# Mutating a nanobody against a Cro/CI family transcriptional regulator

The target, a Cro/CI family transcriptional regulator from Bacillota: MLNHKMKIARMEKGYTQQQLAQKIGITRQTISLIEKGAYNPSLKLCMEICYELEKTLDQLFWIDKEGD

The starting nanobody, numbered sequentially rather than by an antibody scheme: QVQLVESGGGLVQAGGSLRLSCAVSGRTEYIETGGWFRQAPGKEREFVAGILWDDDFTYVADSAKGRFTISRDNAKNSVYLQMDSLKPEDTALYYCAAWIDPDDVDDPPLRDRLYWGQGTQVTVSS

Predicted structure:
């Protein structure tokens, strides 16, 4: 399931996937997999993404239970 | 490689409407997202609205929610920002932006790119 909220938050910052990956210290491919919903990051990684994108966990990673 | 040209800016009275257009040309087949940013004098550039190319999912920043609508026309390779109920604080230089989807591109120079237009001025008088 695509993570639209993370992709939009990255867009808000004007970042490419590579720029975000470099700032967090992970690979661009990992960012791509997270945004596609193909990789579930650890809580620590979720928090690092949230700090960099200036968002909260619920803004980026909350799964709407009504949508499934 | 990807060129963006904004148009549709101008002077409008508060409460009025404008529609900004962004013509996208060049290697457009791999665009991931399009968006609009703005920058008022003395302020940092801020995000206004974005649209995801595959499913047309849209998002509008809180400052413009309910007033601005982003859309696209694939046949014309264009992105639009419909701005309604304009306020003087919407006065800014508006920039179109486009992101290239790096997973669909075999050409490394094009991978993971962000392109900007030159901007179009919107001025809202009170």
């Amino acid at each position: 399931m695509l993570n639209h909220k993370m992709k939009i938050a990255r867009m808000e910052k004007g970042y490419t996937q590579q720029q975000l990956a470099q700032k967090i210290g992970i690979t661009r491919q990992t960012i791509s997999l997270i945004e596609k919903g193909a990789y579930n990051p650890s809580l620590k990684l979720c928090m690092e993404i949230c700090y960099e994108l200036e968002k909260t966990l619920d803004q980026l990673f909350w799964i709407d239970k009504e949508g499934d | 490689q990807v060129q963006l040209v904004e148009s549709g800016g101008g002077l409008v009275q508060a409460g009025g409407s404008l529609r900004l257009s962004c013509a996208v040309s060049g290697r457009t087949e791999y665009i991931e997202t399009g968006g609009w940013f703005r920058q008022a004098p003395g302020k940092e550039r801020e995000f206004v609205a974005g649209i995801l190319w595959d499913d047309d999912f849209t998002y509008v920043a809180d400052s413009a929610k309910g007033r601005f609508t982003i859309s696209r026309d694939n046949a014309k390779n264009s992105v639009y920002l419909q701005m309604d109920s304009l306020k003087p604080e919407d006065t800014a230089l508006y920039y179109c932006a486009a992101w290239i989807d790096p997973d669909d591109v075999d050409d490394p120079p094009l991978r993971d790119r962000l392109y900007w237009g030159q901007g179009t001025q919107v001025t809202v008088s009170s």

All structures and binding effects described here were predicted, not measured.

## Mutant 1: R113Y

The nanobody with R113Y was a stronger predicted binder than the starting design and became the template. Arginine and tyrosine at this CDR3 position both only grazed target Thr16, and nearby binder Asp112 actually lost its hydrogen bond to that threonine. The contacts did not explain the gain.

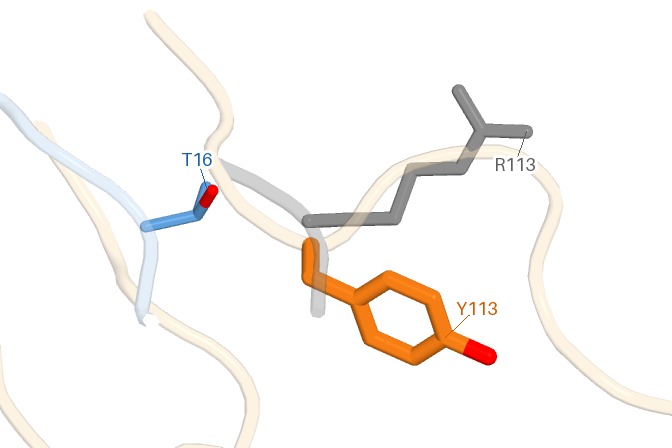
R113Y beside target Thr16, with the old side chain gray, the new one orange and the target's residues blue. Dashes in these pictures mark polar contacts in a single prediction; a bond that most other predictions lack is treated as absent in the text.

## Mutant 2: L52I, Y113L

In the calculations, L52I with Y113L strengthened binding, and both were carried forward. In CDR2, Ile52 lay against target His4 and Lys7 as leucine had, while Leu113 remained at the fringe of target Thr16. Binder Asp55 settled closer against target His4, but binder Tyr59 lost its hydrogen bond to target Glu12. Neither mutation could be credited individually.

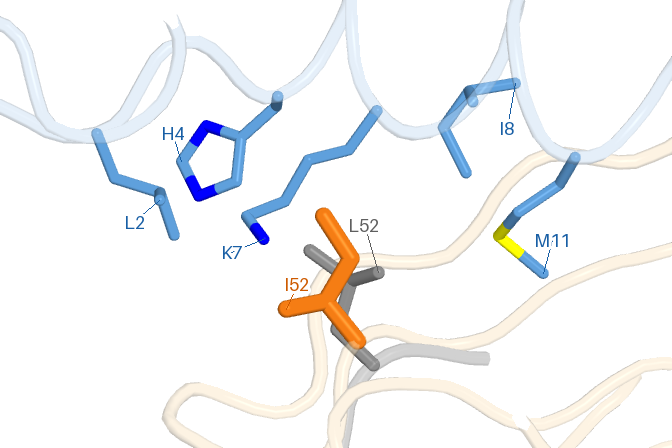
L52I among target Leu2, His4, Lys7, Ile8 and Met11.

## Mutant 3: E32D, G34N, D55Y, D103E

The net result of E32D, G34N, D55Y and D103E was much poorer predicted binding, so the template stood. Shortening CDR1 residue 32 kept its salt bridge to target Lys7 but lost the one to Arg10. Asn34, like glycine, hardly reached target Met11, and Tyr55 traded a hydrogen bond with target His4 for contact with Leu2.

In CDR3, Glu103 held target Lys36 but let go of Arg28 and Ser32. New salt bridges from binder Asp101 to target Lys7 and Arg10 evidently did not compensate for the combined changes.

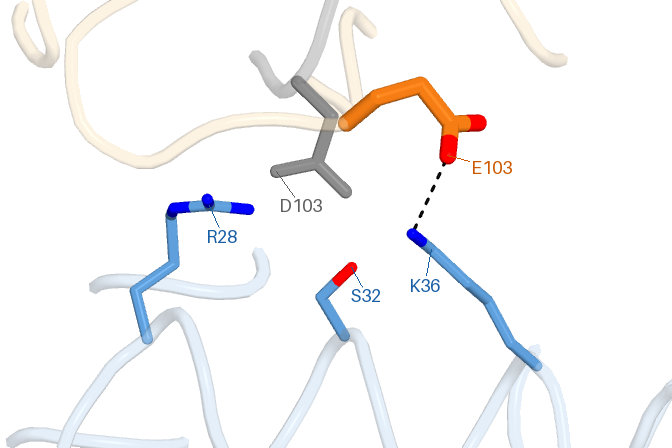
D103E with target Arg28, Ser32 and Lys36.

## Mutant 4: I52Q

The I52Q mutant was predicted to bind far more weakly than the template and was dropped. Glutamine replaced isoleucine's packing against target His4 and Lys7 with a hydrogen bond to Lys7, and binder Asp55 lost its hold on His4. I inferred that this site favored a nonpolar surface against the histidine ring and lysine stem over an added polar bond.

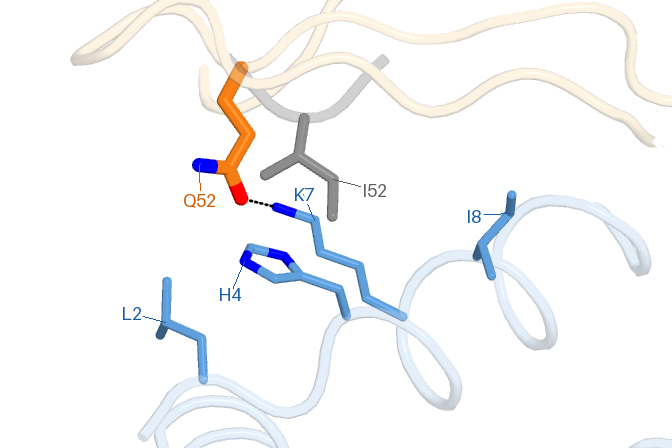
I52Q near target Leu2, His4, Lys7 and Ile8.

## Mutant 5: F57L

F57L weakened binding in the model and was not kept. In CDR2, the phenylalanine had spanned His4 and Ile8, one turn apart on a target helix, whereas leucine reached only His4. Hydrophobicity alone seemed insufficient, and the breadth of a ring was probably needed to cover both.

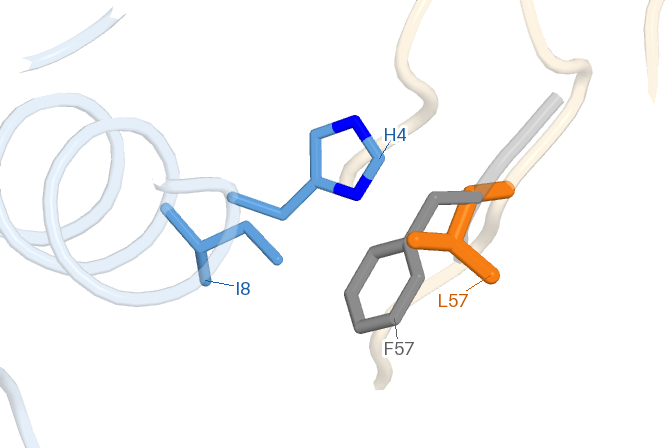
F57L against target His4 and Ile8.

## Mutant 6: I52F

For I52F, the upshot was poorer predicted binding, and isoleucine stayed. The ring kept contact with target His4 and Lys7 and added Ile8. However, binder Glu32 lost its salt bridge to target Arg10, and binder Asp55 lay less closely against His4. The extra bulk may have displaced neighboring interactions worth more than the surface it covered.

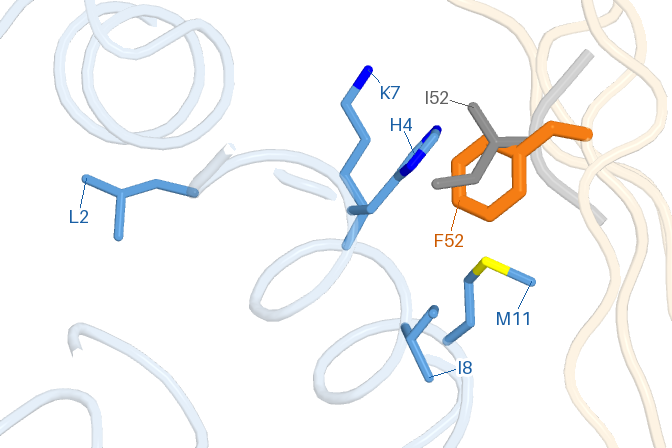
I52F among target Leu2, His4, Lys7, Ile8 and Met11.

## Mutant 7: F57N, P102L

Carrying F57N and P102L, the nanobody was a far weaker predicted binder, and the template was unchanged. Asn57 hydrogen-bonded to target His4 but gave up the ring's packing against His4 and Ile8. In CDR3, proline had rested against target Arg28, while Leu102 found no lasting partner. Either loss could have contributed.

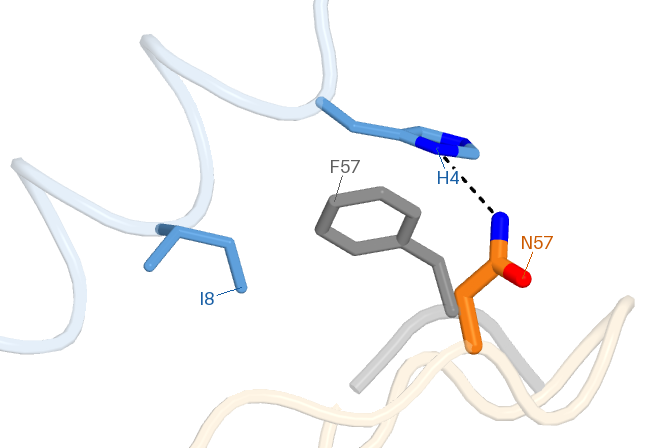
F57N with target His4 and Ile8.

## Mutant 8: T33S, P102E

T33S with P102E was computed to strengthen binding, giving a new template. In CDR1, Ser33 preserved threonine's contact with target Met11. Glu102 kept proline's contact with target Arg28, extended along Thr16 and Gln17, and hydrogen-bonded to the backbone of Gln17 and Gln18. Binder Leu113 also came to rest against Gln18.

Backbone NH groups at the start of a helix are good partners for a carboxylate. That made Glu102 the likelier source of the gain, although it was not tested alone.

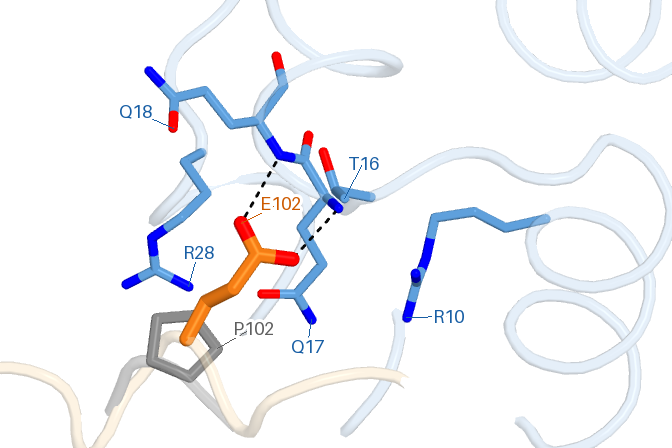
P102E with target Arg10, Thr16, Gln17, Gln18 and Arg28.

## Mutant 9: D55E, W99F, E102D, L113K

Taken together, D55E, W99F, E102D and L113K gave much poorer predicted binding and were discarded. In CDR3, Phe99 still covered target Met11 and touched Gly14, but it lacked the indole NH with which tryptophan had bonded to the Tyr15 backbone. The shorter Asp102 lost all of glutamate's contacts.

Glu55 brushed target Leu2 and His4 without aspartate's hydrogen bond, and Lys113 withdrew from target Gln18. With hydrogen bonds lost across the interface, no single cause stood out.

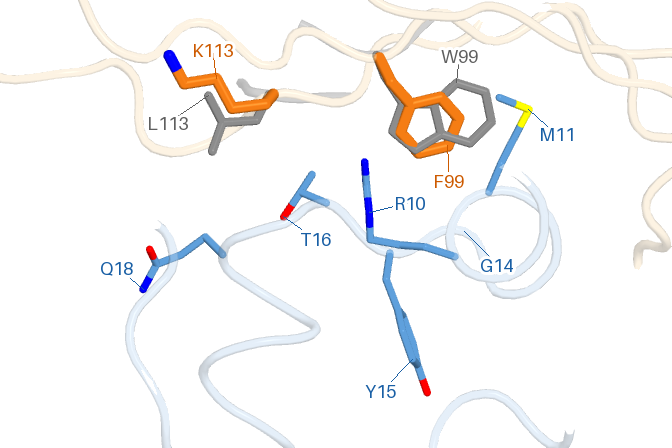
W99F and L113K with target Arg10, Met11, Gly14, Tyr15, Thr16 and Gln18.

## Mutant 10: Y59W, W99V

The mutant with Y59W and W99V fell far below the template in predicted binding and was set aside. In CDR2, Trp59 kept tyrosine's contact with target Ile8, added Met11 and hydrogen-bonded to Glu12. Val99 still touched target Met11 but could not bond to the Tyr15 backbone. I suspected the loss of Trp99, though binder Glu32 also lost its salt bridge to target Lys7, and framework Phe47 left Met11.

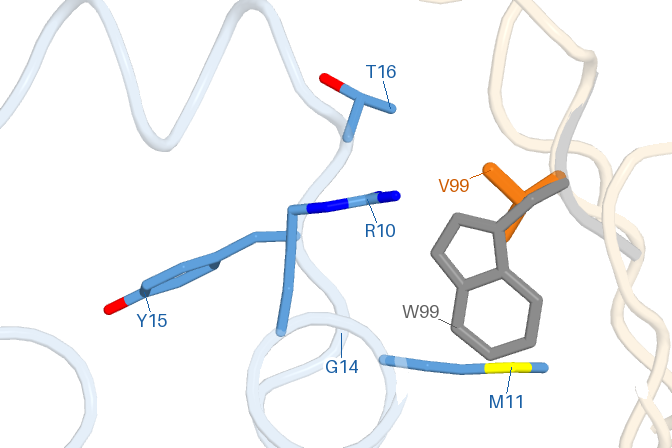
W99V with target Arg10, Met11, Gly14, Tyr15 and Thr16.

## Mutant 11: S33I, I51Y, W99A, E102I

In the model, S33I, I51Y, W99A and E102I greatly weakened binding, and none was retained. The nanobody shifted on the target. Ile33 extended serine's contact with target Met11 to Lys7 and Ile8, but Tyr51 in CDR2 and Ala99 made no persistent contact. Ile102 only skimmed target Arg28, its side chain unable to form glutamate's backbone bonds. More hydrophobic contact in CDR1 apparently could not offset the CDR3 losses.

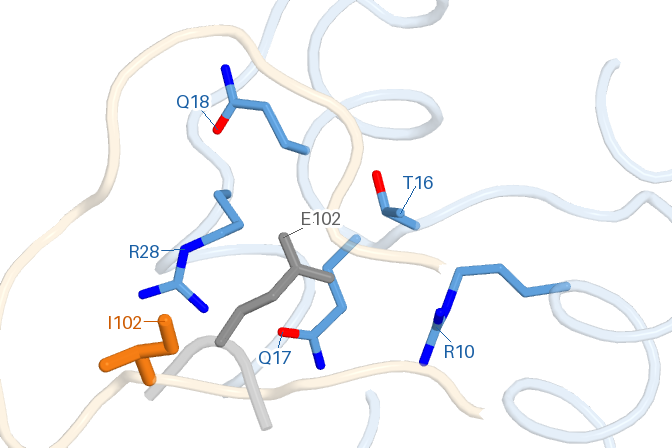
E102I with target Arg10, Thr16, Gln17, Gln18 and Arg28.

## Mutant 12: F57L, E102D

The verdict on F57L with E102D was poorer predicted binding, leaving the template in place. Leu57 again missed target Ile8. Asp102 touched target Arg28 but, one methylene shorter than glutamate, made no bonds to the Gln17 and Gln18 backbone. Since F57L had been unfavorable by itself, the cost of E102D remained uncertain.

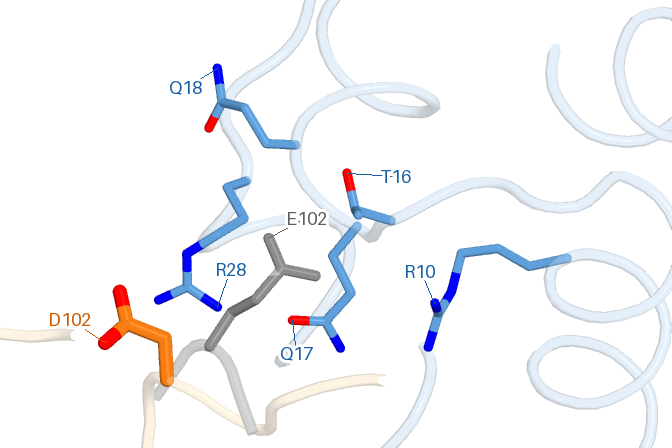
E102D with target Arg10, Thr16, Gln17, Gln18 and Arg28.

## Mutant 13: S33F, W99I

With S33F and W99I, the nanobody was a far weaker predicted binder and was not pursued. Ser33 and Trp99 had both met target Met11, and the tryptophan had also bonded to the Tyr15 backbone. The mutant could not be placed reliably on the target, so crowding by Phe33 and loss of the indole were only possible explanations.

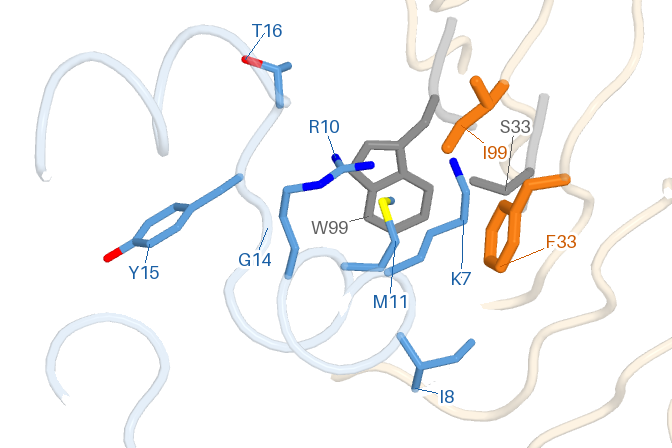
W99I and S33F with target Lys7, Ile8, Arg10, Met11, Gly14, Tyr15 and Thr16.

## Mutant 14: G34A, D54E, F57Y, D106E

G34A, D54E, F57Y and D106E together were predicted to strengthen binding, and all entered the template. In CDR2, the longer Glu54 lay against target Leu2, which aspartate had scarcely reached. Tyr57 preserved the aromatic span over target His4 and Ile8, and binder Asp55 regained close contact with His4.

Ala34 stayed marginal to target Met11, and CDR3 residue 106 remained off the interface. Fuller coverage of the target's N-terminal region was a plausible cause, but no mutation was isolated.

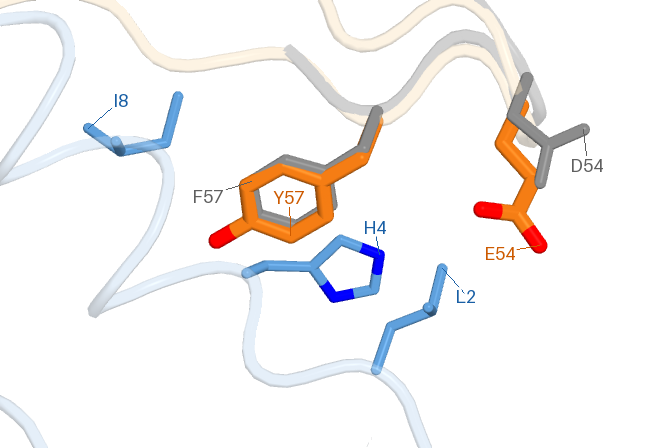
F57Y and D54E with target Leu2, His4 and Ile8.

## Mutant 15: D103R, L113R

On balance, D103R with L113R left predicted binding about the same, and the template was kept. Arg103 abandoned aspartate's salt bridges to target Arg28 and Lys36 and its hydrogen bond to Ser32. Arg113 lost leucine's packing against target Thr16 and Gln18, and binder Glu102 lost its backbone bonds.

Such losses made the result surprising. Binder Asp101 formed a salt bridge with target Arg28, and binder Trp99 and Asp112 met Thr16, so CDR3 may have found a comparable alternative arrangement.

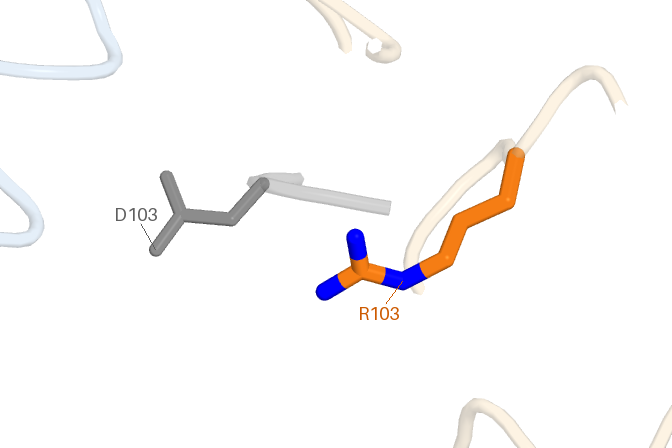
D103R, with the old binder laid onto the new pose and no target residue close enough to be drawn.

## Mutant 16: D104I, L113F

The D104I and L113F mutant was comparable to the template in predicted binding and did not replace it. CDR3 residue 104 made no sustained target contact as either aspartate or isoleucine. Phe113 only grazed target Thr16, where leucine had rested against Thr16 and Gln18, suggesting that this packing contributed little.

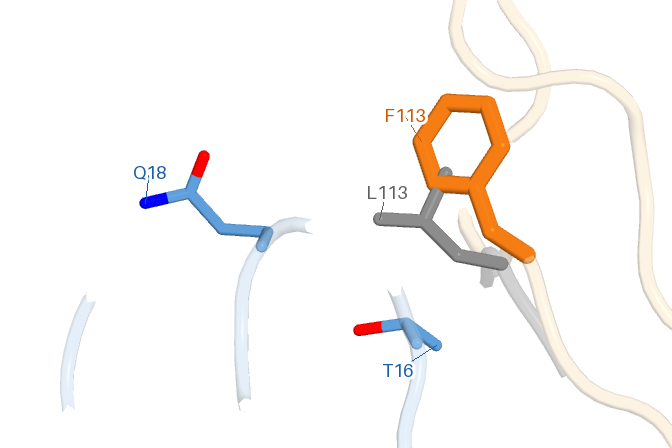
L113F near target Thr16 and Gln18.

## Mutant 17: I52G

I52G was computed to weaken binding and was not adopted. Removing the side chain erased its contacts with target His4, Lys7 and Ile8, and binder Glu54 came away from target Leu2. Binder Tyr57 picked up Lys7 but apparently could not fill the gap. Alongside the glutamine and phenylalanine results, this pointed to a preference for a medium-sized aliphatic residue.

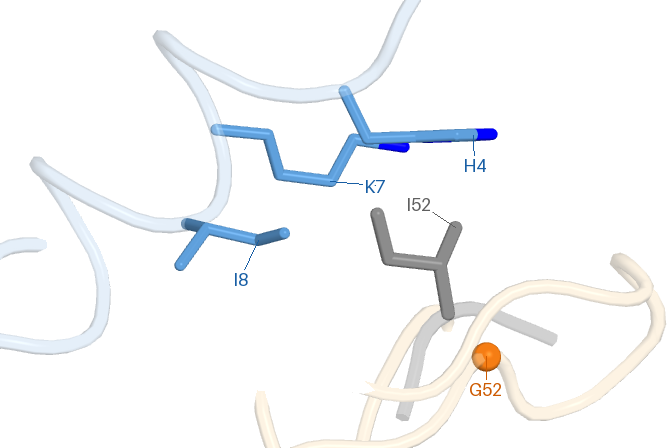
I52G with target His4, Lys7 and Ile8.

## What the predictions favored against this target

The best design was mutant 14, with a confidently modelled interface and far better predicted binding than the start. It carried T33S, G34A, L52I, D54E, F57Y, P102E, D106E and R113L.

Its sequence: QVQLVESGGGLVQAGGSLRLSCAVSGRTEYIESAGWFRQAPGKEREFVAGIIWEDDYTYVADSAKGRFTISRDNAKNSVYLQMDSLKPEDTALYYCAAWIDEDDVEDPPLRDLLYWGQGTQVTVSS

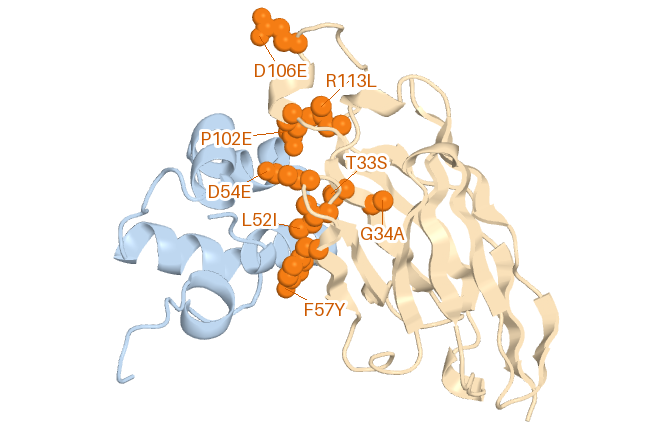
The whole final complex, with the target pale blue, the binder pale orange and side chains that differ from the start as orange spheres.

The clearest preferences were in CDR2, facing target His4, Lys7 and Ile8. The predictions favored isoleucine at binder position 52 over glutamine, phenylalanine or glycine, and an aromatic ring at 57 over leucine. Around these, binder Asp55 bonded to target His4, Glu54 met Leu2, and Tyr59 covered Ile8.

Target Met11 was enclosed by binder Ser33, Phe47 and Trp99, with the tryptophan also bonding to the target's Tyr15 backbone. Every mutant lacking Trp99 fared far worse, as did those with a bulky residue at 33, though always alongside other mutations.

Acidic side chains suited the target's polar sites. Binder Glu32 paired with target Lys7 and Arg10, and Glu102 reached the Gln17 and Gln18 backbone, which aspartate, leucine and isoleucine did not. Binder Asp103 engaged target Arg28, Ser32 and Lys36, but it appeared replaceable when CDR3 rearranged, and positions 104 and 113 also seemed tolerant.

Overall, the predictions favored keeping Trp99, fitting nonpolar side chains closely to the His4–Met11 helix, and using carboxylates long enough to reach their partners. They disfavored trading that packing for a hydrogen bond or adding bulk simply to touch more of the target.